The starting design is an antibody Fv that sits against a largely hydrophobic helical patch of flavin reductase, with its heavy-chain loops reaching onto the neighbouring strands and loops. All structures and outcomes described here are model predictions, and none is an experimental measurement.

Target sequence: MKIGIIGASKGVGYSLLTLALEENHQVSALLRNPSKITIENHNLNIIKGNIRDPEAVQSIVKNQDAICICIGIPPTQKPVDVFSIGAKNVLQAMASESSHQKLISVSGIGAGETKGHGGFLYDRILNPLLLKTIYQDKDRQEEIIKKSNVDWLIVRPGFLTDGQRTQKYQVIEDLTGIKAGNISRSDVADFILKQLTNPTHFGKTPLITY

Starting design: VH: QVQLQQPGTDLVKPGASVKLSCKASGYTSPVYILHWVKQRPGQGLEWIGNIIPFLDAINQNEKFKNKATLTVDKSSSTAYMHLSSLTSEDSAVYYCAIRTDDGMYWGQGTTLTVSS VL: DIVMTQSQKFMSTSVGDRVSVTCKASQNIDDLLAWYQQKPGQSPKALIYSASTRVSGVPDRFTGSGSGTDFTLTISDVQSEDLTEYFCEQFSQLPTTFGGGTKLEIK

Computed backbone of the complex, before any changes:
């Protein structure tokens, strides 16, 4: 399978890149700084650029079976638009392709229906204080993707850790009474790859958590 | 229960530096805030800054940006505060405290004395 | 920075009384306020968070009230161990800030 990964230098995107290569997929990665990935693999193609650049996005989207958006930024109170602009650029590039492509975007706790499901400390203090403008833009990102005609999945992971891949996580669509737990970045990558080979949650926005 | 272990006392000379430690145990969630708080004798509490490990975030009171450097060693669950260019005004009790979903837990404090 | 004001530095009371400690924020902090007790030579102990929610294990004679800018810690049926110092803290904005403290003394 040919997979384009945006945001592959660290976090979920890096875990996805390594897992996809281990399973013999062809991986193209869009990186602002290619030196952050030292992996040498004949199935790995590195493209220099960022999600704001339409030409770089066209290059990562071209000839792929699936596109995975795994971008993140440090906490900030300044206005944020990288998530929404990025989604627009990816969708425009996908519209220029003649073949069917899948889109998976990684969101987070605080976007959409997950608001209020992170617990007191996260919901009342951390998100409003440090993450408000990020999640306002992640809400815009999700809305842009949901309104599109592409085959999309929005993954909303619990609080990310650097644990092992356990393959023992819940996939939850109805958040009634749910408080998000943690999940390893490796298990988020596991879910993404499983959805690319056996799609059961496309057109949905599941919370994935332990 | 959450427990925060701090050394009880430290005595240093003016102009030196010191690294204060705070070892956390009994808490397993990644979502927490670790705070450093200063209390001079007979005075109130003053927030120095915090560490929010799951966000890789460090926030500091602007008043202390040139005095204190905050770090964490996640493998040992130990937070550190480095205080530089010490003066008598830095003589205080320094608390670490952890804020969780169900409360705020305080260490016993380290009494720092800066004396010639 | 948000200034937290506890206008009374000292309050006299007796065992069995009802006493109220006040705290005023310089701007709206919703209910993002905590109350702490500190005995001499000891670290602070959390009593109340979110303006009115008691920390587990805190006696029900401690109650918190208020929102916005004006907050009150009320101690009903004061006990001898309650004759110590109380601080408020806002955690709505960074830097988080504390009130100057109110010391309850025996009358």
């Amino acid at each position: 399978m040919k997979i384009g990964i945006i945001g592959a230098s660290k976090g979920v995107g890096y875990s996805l890149l390594t897992l996809a290569l281990e399973e013999n997929h062809q991986v193209s990665a869009l990186l602002r700084n290619p030196s952050k990935i030292t992996i040498e693999n004949h199935n790995l193609n590195i493209i220099k650029g960022n999600i704001r650049d339409p030409e770089a996005v066209q290059s990562i989207v071209k000839n792929q079976d699936a596109i995975c958006i795994c971008i993140g930024i440090p906490p900030t109170q300044k206005p944020v638009d990288v998530f929404s602009i990025g989604a627009k650029n990816v969708l425009q590039a996908m519209a220029s392709e003649s073949s069917h492509q899948k889109l998976i975007s990684v969101s987070g706790i605080g976007a959409g229906e997950t608001k209020g499901h992170g617990g007191f400390l996260y919901d009342r203090i951390l998100n409003p204080l440090l993450l408000k403008t990020i999640y306002q833009d992640k809400d815009r990102q999700e809305e842009i993707i949901k309104k599109s005609n592409v085959d999309w999945l929005i993954v909303r992971p619990g609080f990310l850790t650097d644990g092992q891949r356990t393959q023992k996580y819940q996939v939850i669509e109805d958040l009634t009474g749910i408080k998000a737990g943690n999940i390893s970045r490796s298990d988020v990558a596991d879910f993404i790859l499983k959805q690319l080979t056996n799609p059961t949650h496309f057109g949905k926005t599941p919370l994935i958590t332990y | 229960q959450v427990q925060l272990q701090q050394p009880g006392t430290d005595l240093v000379k003016p102009g030196a530096s010191v690294k204060l430690s705070c070892k956390a145990s009994g808490y397993t969630s990644p979502v927490y805030i670790l705070h450093w708080v200063k209390q001079r004798p007979g005075q109130g509490l003053e927030w120095i800054g915090n560490i929010i490990p799951f966000l890789d975030a460090i926030n500091q009171n602007e008043k202390f940006k040139n005095k204190a450097t905050l770090t964490v060693d996640k493998s040992s669950s130990t937070a550190y505060m480095h205080l530089s260019s010490l003066t008598s005004e830095d003589s205080a009790v320094y608390y670490c405290a952890i804020r969780t979903d169900d409360g705020m837990y305080w260490g016993q404090g380290t009494t720092l004395t800066v004396s010639s | 920075d948000i200034v937290m004001t506890q206008s009374q530095k000292f309050m006299s009371t007796s065992v069995g009384d009802r006493v109220s400690v006040t705290c005023k924020a310089s701007q709206n902090i919703d209910d993002l306020l905590a109350w702490y007790q500190q005995k001499p030579g000891q670290s602070p102990k959390a009593l109340i968070y979110s303006a009115s929610t008691r920390v587990s294990g805190v006696p029900d004679r401690f109650t918190g009230s208020g929102s916005g800018t004006d907050f009150t810690l009320t101690i009903s049926d004061v006990q001898s161990e309650d004759l110590t110092e109380y601080f408020c803290e806002q955690f709505s904005q960074l830097p988080t800030t504390f009130g100057g403290g109110t010391k309850l003394e025996i009358k």

Binder residues carry the prefix H: (heavy chain) or L: (light chain), and target residues have none. Numbering is sequential along each chain and follows no antibody scheme.

H:Val31, H:Ile33, H:Ile52, H:Phe54 and H:Leu55 together cover Pro75, Leu121, Tyr122, Leu126, Leu131 and Phe159, with H:Pro30 beside Thr161 and Asn182. From CDR-H3, H:Arg99 lies against Leu121, while H:Asp101 meets Lys179 and the stretch from Gly119 to Leu121. The light chain gathers around Phe120, Arg124 and Ile125 and extends to Leu129. This design is the first template, and a mutant replaces the template only by ranking above it.

H:P30A ranks higher than the starting design. In CDR-H1, the proline rests on Thr161 and Asn182. Alanine gives up that packing but hydrogen-bonds to Asn182 through its backbone, as H:Thr28 now does too. Removing the ring frees a backbone NH and loosens the loop, which probably lets the main chain meet this polar residue. The mutant becomes the template.

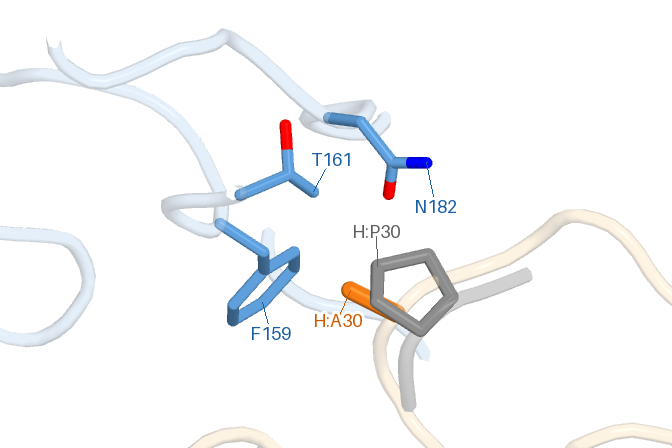
H:P30A with the old side chain in gray, the new one in orange, and target residues Phe159, Thr161 and Asn182 in blue. Here and below, any dashes link polar atoms that lie close in one sampled model; the text follows the consensus of the predictions, so the two can differ.

H:D101W is predicted to diminish binding sharply. The CDR-H3 aspartate touches Gly119, hydrogen-bonds to the backbone of Phe120 and Leu121, and forms a salt bridge with Lys179. Tryptophan cannot be placed reliably, so its contacts are unknown, but a bulky, uncharged ring is unlikely to do the work of a small carboxylate.

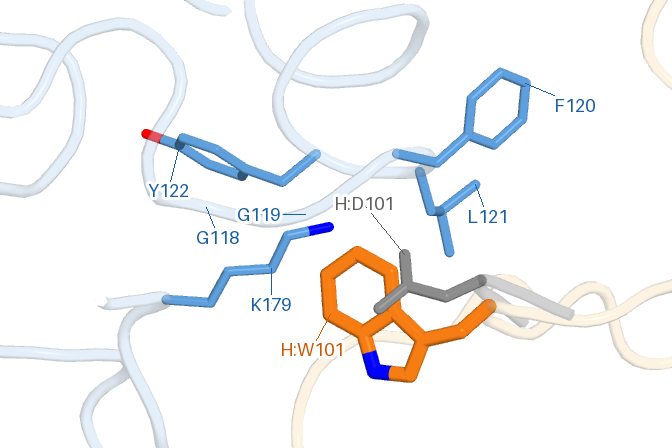
H:D101W beside target residues Gly119, Phe120, Leu121 and Lys179.

With H:F54Y+H:L55F, the ranking is essentially unchanged. In CDR-H2, H:Tyr54 keeps Phe159 and hydrogen-bonds to the Leu160 backbone, but leaves Tyr122 and Leu126. H:Phe55 adds Leu126 and Leu130 to the leucine's contacts with Pro75 and Leu131, while H:Val31 loses Leu121. The gains and losses appear to cancel, and the template stays.

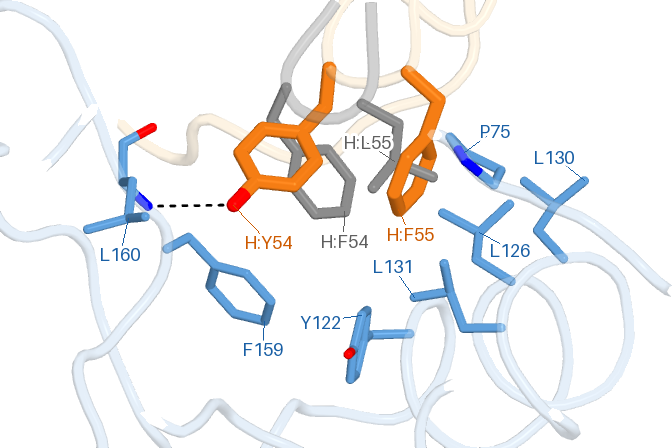
H:F54Y+H:L55F among target residues Pro75, Leu126, Leu130, Phe159 and Leu160.

H:I33V ranks about level with the template and is not kept. Valine is a carbon shorter, yet it reaches Leu121 and Leu126 from CDR-H1 as isoleucine does. Either branched aliphatic side chain seems to suit these leucines.

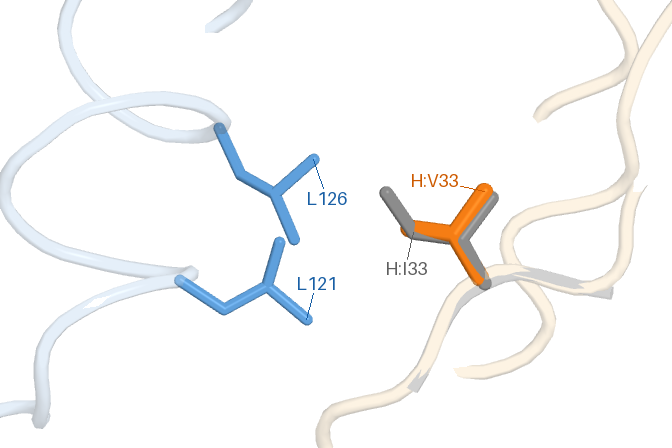
H:I33V next to target residues Leu121 and Leu126.

H:S29H+H:A57V is expected to be a stronger binder. Where H:Ser29 only grazes Asn182, histidine hydrogen-bonds to it and lays its ring against Phe159 and Gly181. In CDR-H2, H:Ala57 has no lasting contact, whereas valine reaches Pro75. Elsewhere H:Val31 gains Tyr122, while L:Leu32 loses Arg124 and L:Leu94 loses Leu129. Both changes plausibly help by filling unused space, and their shares cannot be separated. Both enter the template.

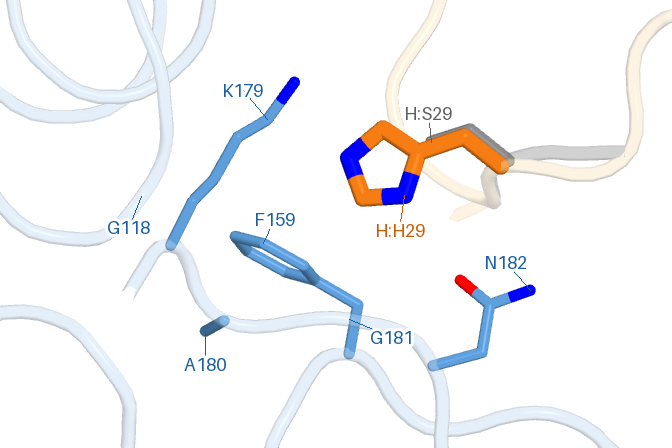
H:S29H near target residues Phe159, Gly181 and Asn182.

The modelled interface deteriorates with H:H29S+H:T100I. Restoring serine removes the histidine's packing and hydrogen bond, and in CDR-H3 H:Ile100 merely brushes Leu121, as threonine does. H:Asp101 loses Gly119 and its bond to the Phe120 backbone, and H:Val31 loses Tyr122, although H:Asp102 gains Phe120. The cost could come from the missing histidine, a disturbed CDR-H3, or both.

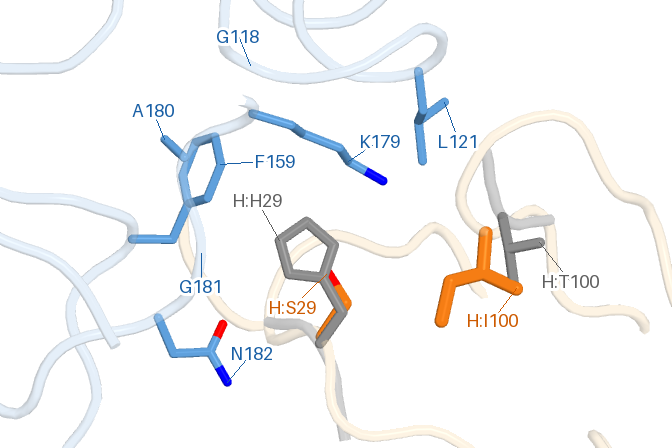
H:H29S+H:T100I with target residues Leu121, Phe159, Gly181 and Asn182.

L:D31E leaves predicted binding about where it is. Either acid forms a salt bridge from CDR-L1 to Arg124, which suggests that side-chain length matters little here. L:Asp30 also pairs with Arg124 in this mutant and L:Leu32 regains contact with it, without evident benefit. The template keeps aspartate.

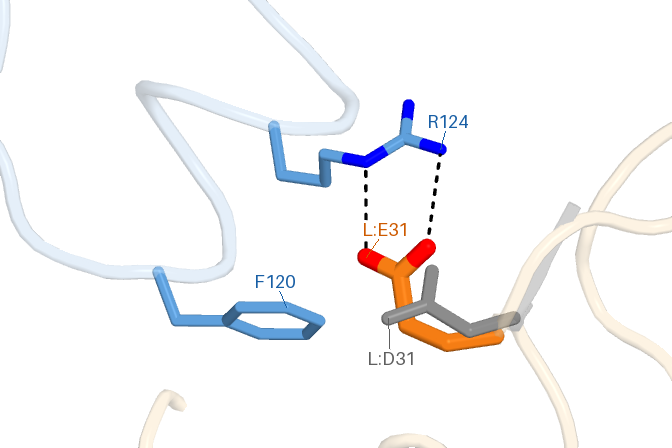
L:D31E beside target residues Phe120 and Arg124.

H:D101H ranks far lower than the template. Histidine only skims Phe120 and Leu121, with neither the aspartate's backbone hydrogen bonds nor its salt bridge to Lys179. H:His29 also loses its bond to Asn182, and H:Val31 loses Tyr122. Together with the tryptophan result, this points to a site that wants a compact anion, able to accept bonds from backbone NH groups beside a lysine.

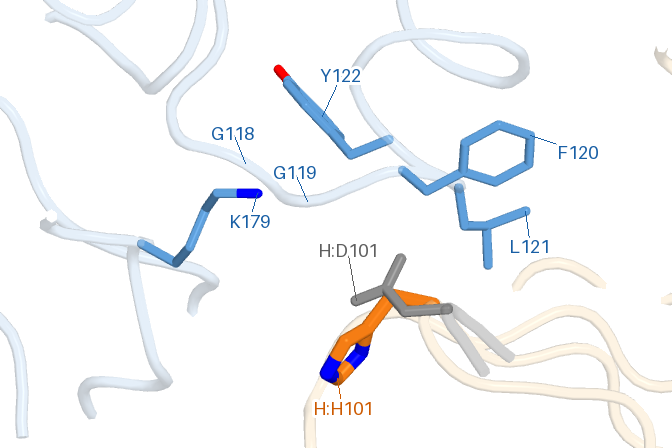
H:D101H with target residues Gly119, Phe120, Leu121 and Lys179.

H:M104K is expected to be a weaker binder. Neither side chain makes a persistent contact with the target from this CDR-H3 position, and H:His29 shifts its hydrogen bond from Asn182 to the Ala180 backbone. These contacts do not readily explain the result. Methionine may support the base of the loop in a way that a charged lysine cannot.

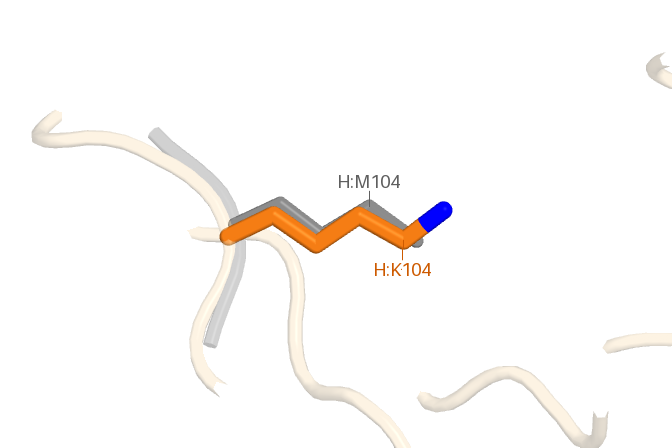
H:M104K, with no target residue close enough to be drawn.

H:L55F+H:M104K also ranks lower. Phenylalanine retains Pro75 and Leu131 and adds Tyr122, Leu126 and Leu130, while the lysine again finds no steady partner on the target. H:Val31 loses Leu121 and Tyr122, and H:His29 its bond to Asn182. Since H:M104K is unfavorable alone, it may account for the drop, which the wider reach of H:Phe55 does not offset.

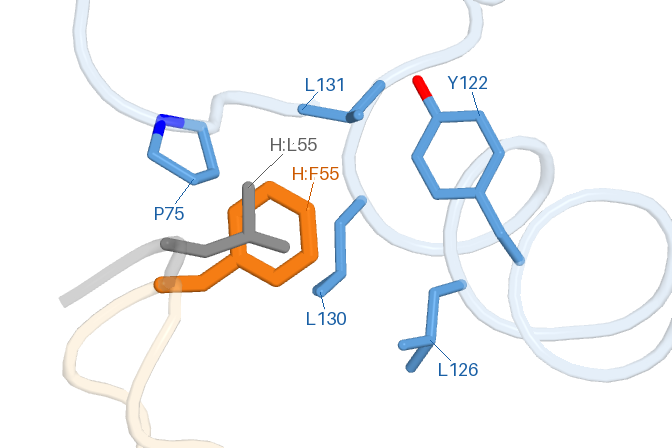
H:L55F among target residues Pro75, Tyr122, Leu126, Leu130 and Leu131.

H:R99Q is predicted to diminish binding. Glutamine still lies against Leu121, so the visible differences are elsewhere: L:Phe91 loses Phe120 and Ile125, and H:His29 trades its Asn182 bond for one to the Ala180 backbone. The arginine makes no salt bridge with the target, and its value may lie in holding CDR-H3 and the light chain in position.

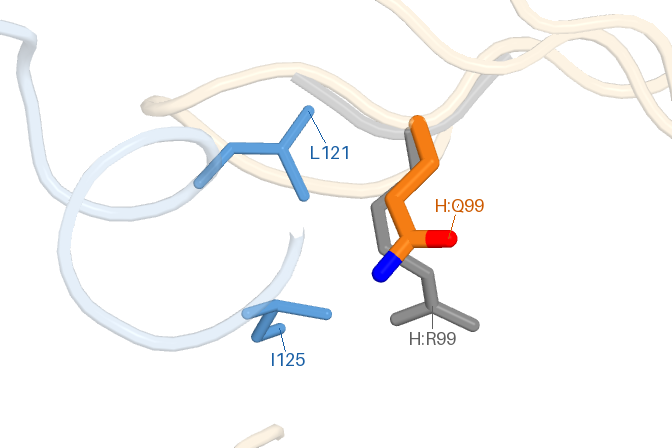
H:R99Q near target residues Leu121 and Ile125.

With H:F54Y+H:R99Q, the modelled interface deteriorates severely. H:Gln99 keeps Leu121, but H:Tyr54 holds only Phe159, leaving Tyr122 and Leu126 without gaining a bond to Leu160. H:Val31 also loses Tyr122, L:Phe91 loses Phe120, and H:His29 loses its Asn182 bond. The fall exceeds that of H:R99Q alone, so tyrosine seems to add a cost in this setting, perhaps by bringing an unpaired hydroxyl to a hydrophobic surface.

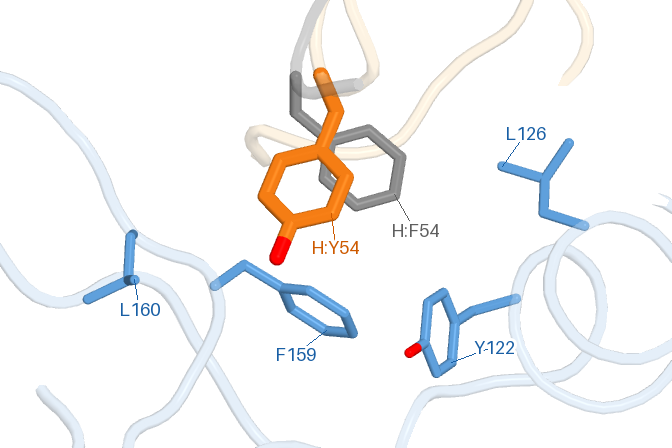
H:F54Y beside target residues Tyr122, Leu126, Phe159 and Leu160.

H:A30H ranks lower than the template. Histidine touches Thr161 and hydrogen-bonds to the Leu160 backbone, but the alanine's main-chain bond to Asn182 is gone. Its neighbours lose ground too: H:His29 no longer bonds to Asn182, and H:Val31 leaves Leu121 and Tyr122. As alanine outranks both proline and histidine, a small residue with a free backbone NH probably seats this loop best.

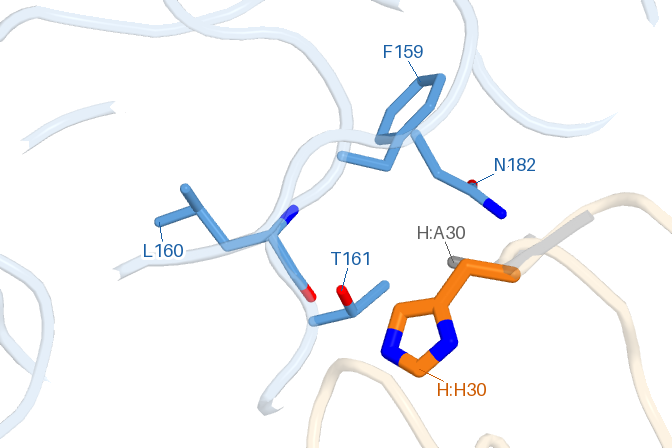
H:A30H with target residues Phe159, Leu160, Thr161 and Asn182.

H:Y32V makes no appreciable difference to the ranking and is set aside. Tyrosine and valine both have only marginal contact with Leu121 from CDR-H1, so the ring apparently offers the target little. H:His29 again switches its bond from Asn182 to the Ala180 backbone, which suggests that this switch alone does not explain the earlier declines.

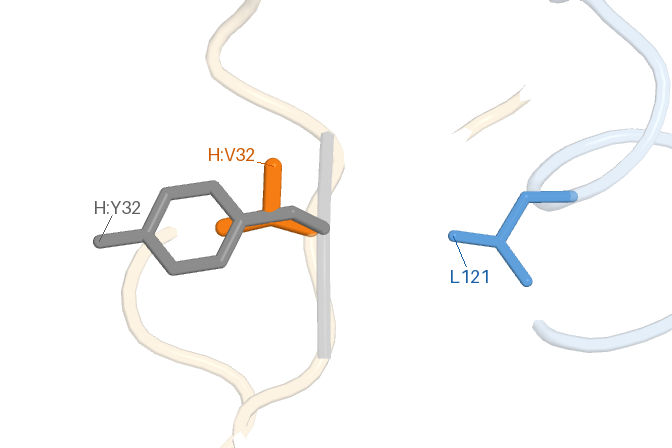
H:Y32V near target residue Leu121.

H:F54Y+H:L55F, now made on the template carrying H:His29 and H:Val57, again ranks about the same. H:Tyr54 contacts Phe159 and Leu160 and bonds to the latter's backbone, while H:Phe55 covers Pro75, Leu126, Leu130 and Leu131. H:Val31 loses Leu121 and Tyr122, and H:His29 its Asn182 bond. Tyrosine may be tolerated in this pair because its hydroxyl finds a partner and H:Phe55 takes over Leu126. Neither change is carried forward.

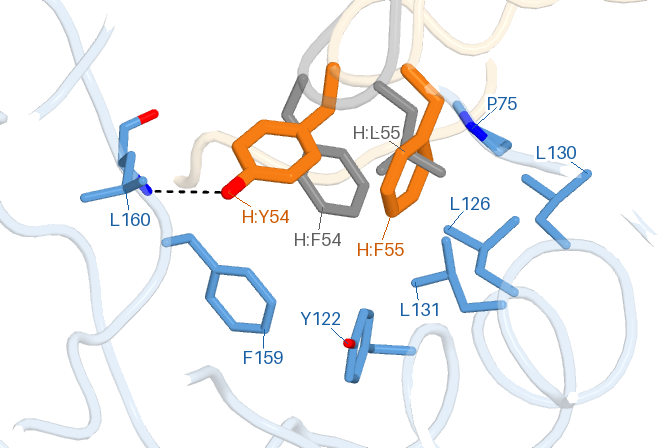
H:F54Y+H:L55F with target residues Pro75, Tyr122, Leu126, Leu131, Phe159 and Leu160.

For H:Y32M+L:S50W, predicted binding holds roughly steady. Methionine, like tyrosine, scarcely reaches Leu121. In CDR-L2, tryptophan keeps the serine's contact with Phe120 and extends to Arg124 and Ile125, but L:Phe91 loses Phe120, and the H:His29 bond moves from Asn182 to the Ala180 backbone. The large ring may simply redistribute packing around the helix, and the template stands.

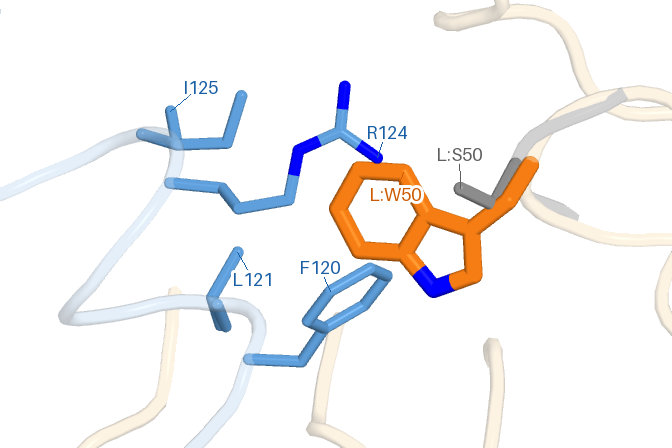
L:S50W beside target residues Phe120, Leu121, Arg124 and Ile125.

The best design overall is H:S29H+H:P30A+H:A57V, which ranks higher than the starting design and has a confidently predicted interface.

Final design: VH: QVQLQQPGTDLVKPGASVKLSCKASGYTHAVYILHWVKQRPGQGLEWIGNIIPFLDVINQNEKFKNKATLTVDKSSSTAYMHLSSLTSEDSAVYYCAIRTDDGMYWGQGTTLTVSS VL: DIVMTQSQKFMSTSVGDRVSVTCKASQNIDDLLAWYQQKPGQSPKALIYSASTRVSGVPDRFTGSGSGTDFTLTISDVQSEDLTEYFCEQFSQLPTTFGGGTKLEIK

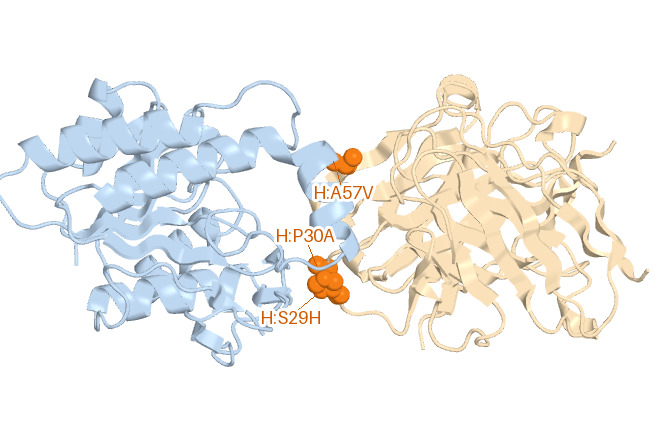
The whole final complex, with the target in pale blue, the binder in pale orange, and the side chains changed by H:S29H+H:P30A+H:A57V as orange spheres.

Against this target, the predictions favor a compact acidic anchor with hydrophobic packing around it. The anchor is H:Asp101, which engages Lys179 and the backbone of Phe120 and Leu121. Branched aliphatic residues at H:31, H:33, H:52 and H:55, along with H:Phe54, suit the surface running from Leu121 and Phe159 to Leu131 and Pro75. On the light chain, L:Tyr49 and L:Phe91 supply aromatic contact with Phe120, and either acid at L:31 pairs with Arg124. Near Asn182 the predictions favor a small H:Ala30 whose backbone can hydrogen-bond, and they favor H:His29 and H:Val57, introduced as a pair, to extend the interface.

They disfavor large rings in place of H:Asp101 most clearly, and also proline or histidine at H:30, lysine for H:Met104, and glutamine for H:Arg99, especially alongside H:Tyr54. H:32 tolerates the substitutions tried. Larger aromatics at H:55 or L:50 touch more of the target, but no mutant carrying them ranks higher, so added contact is worth weighing against what the neighbouring residues lose.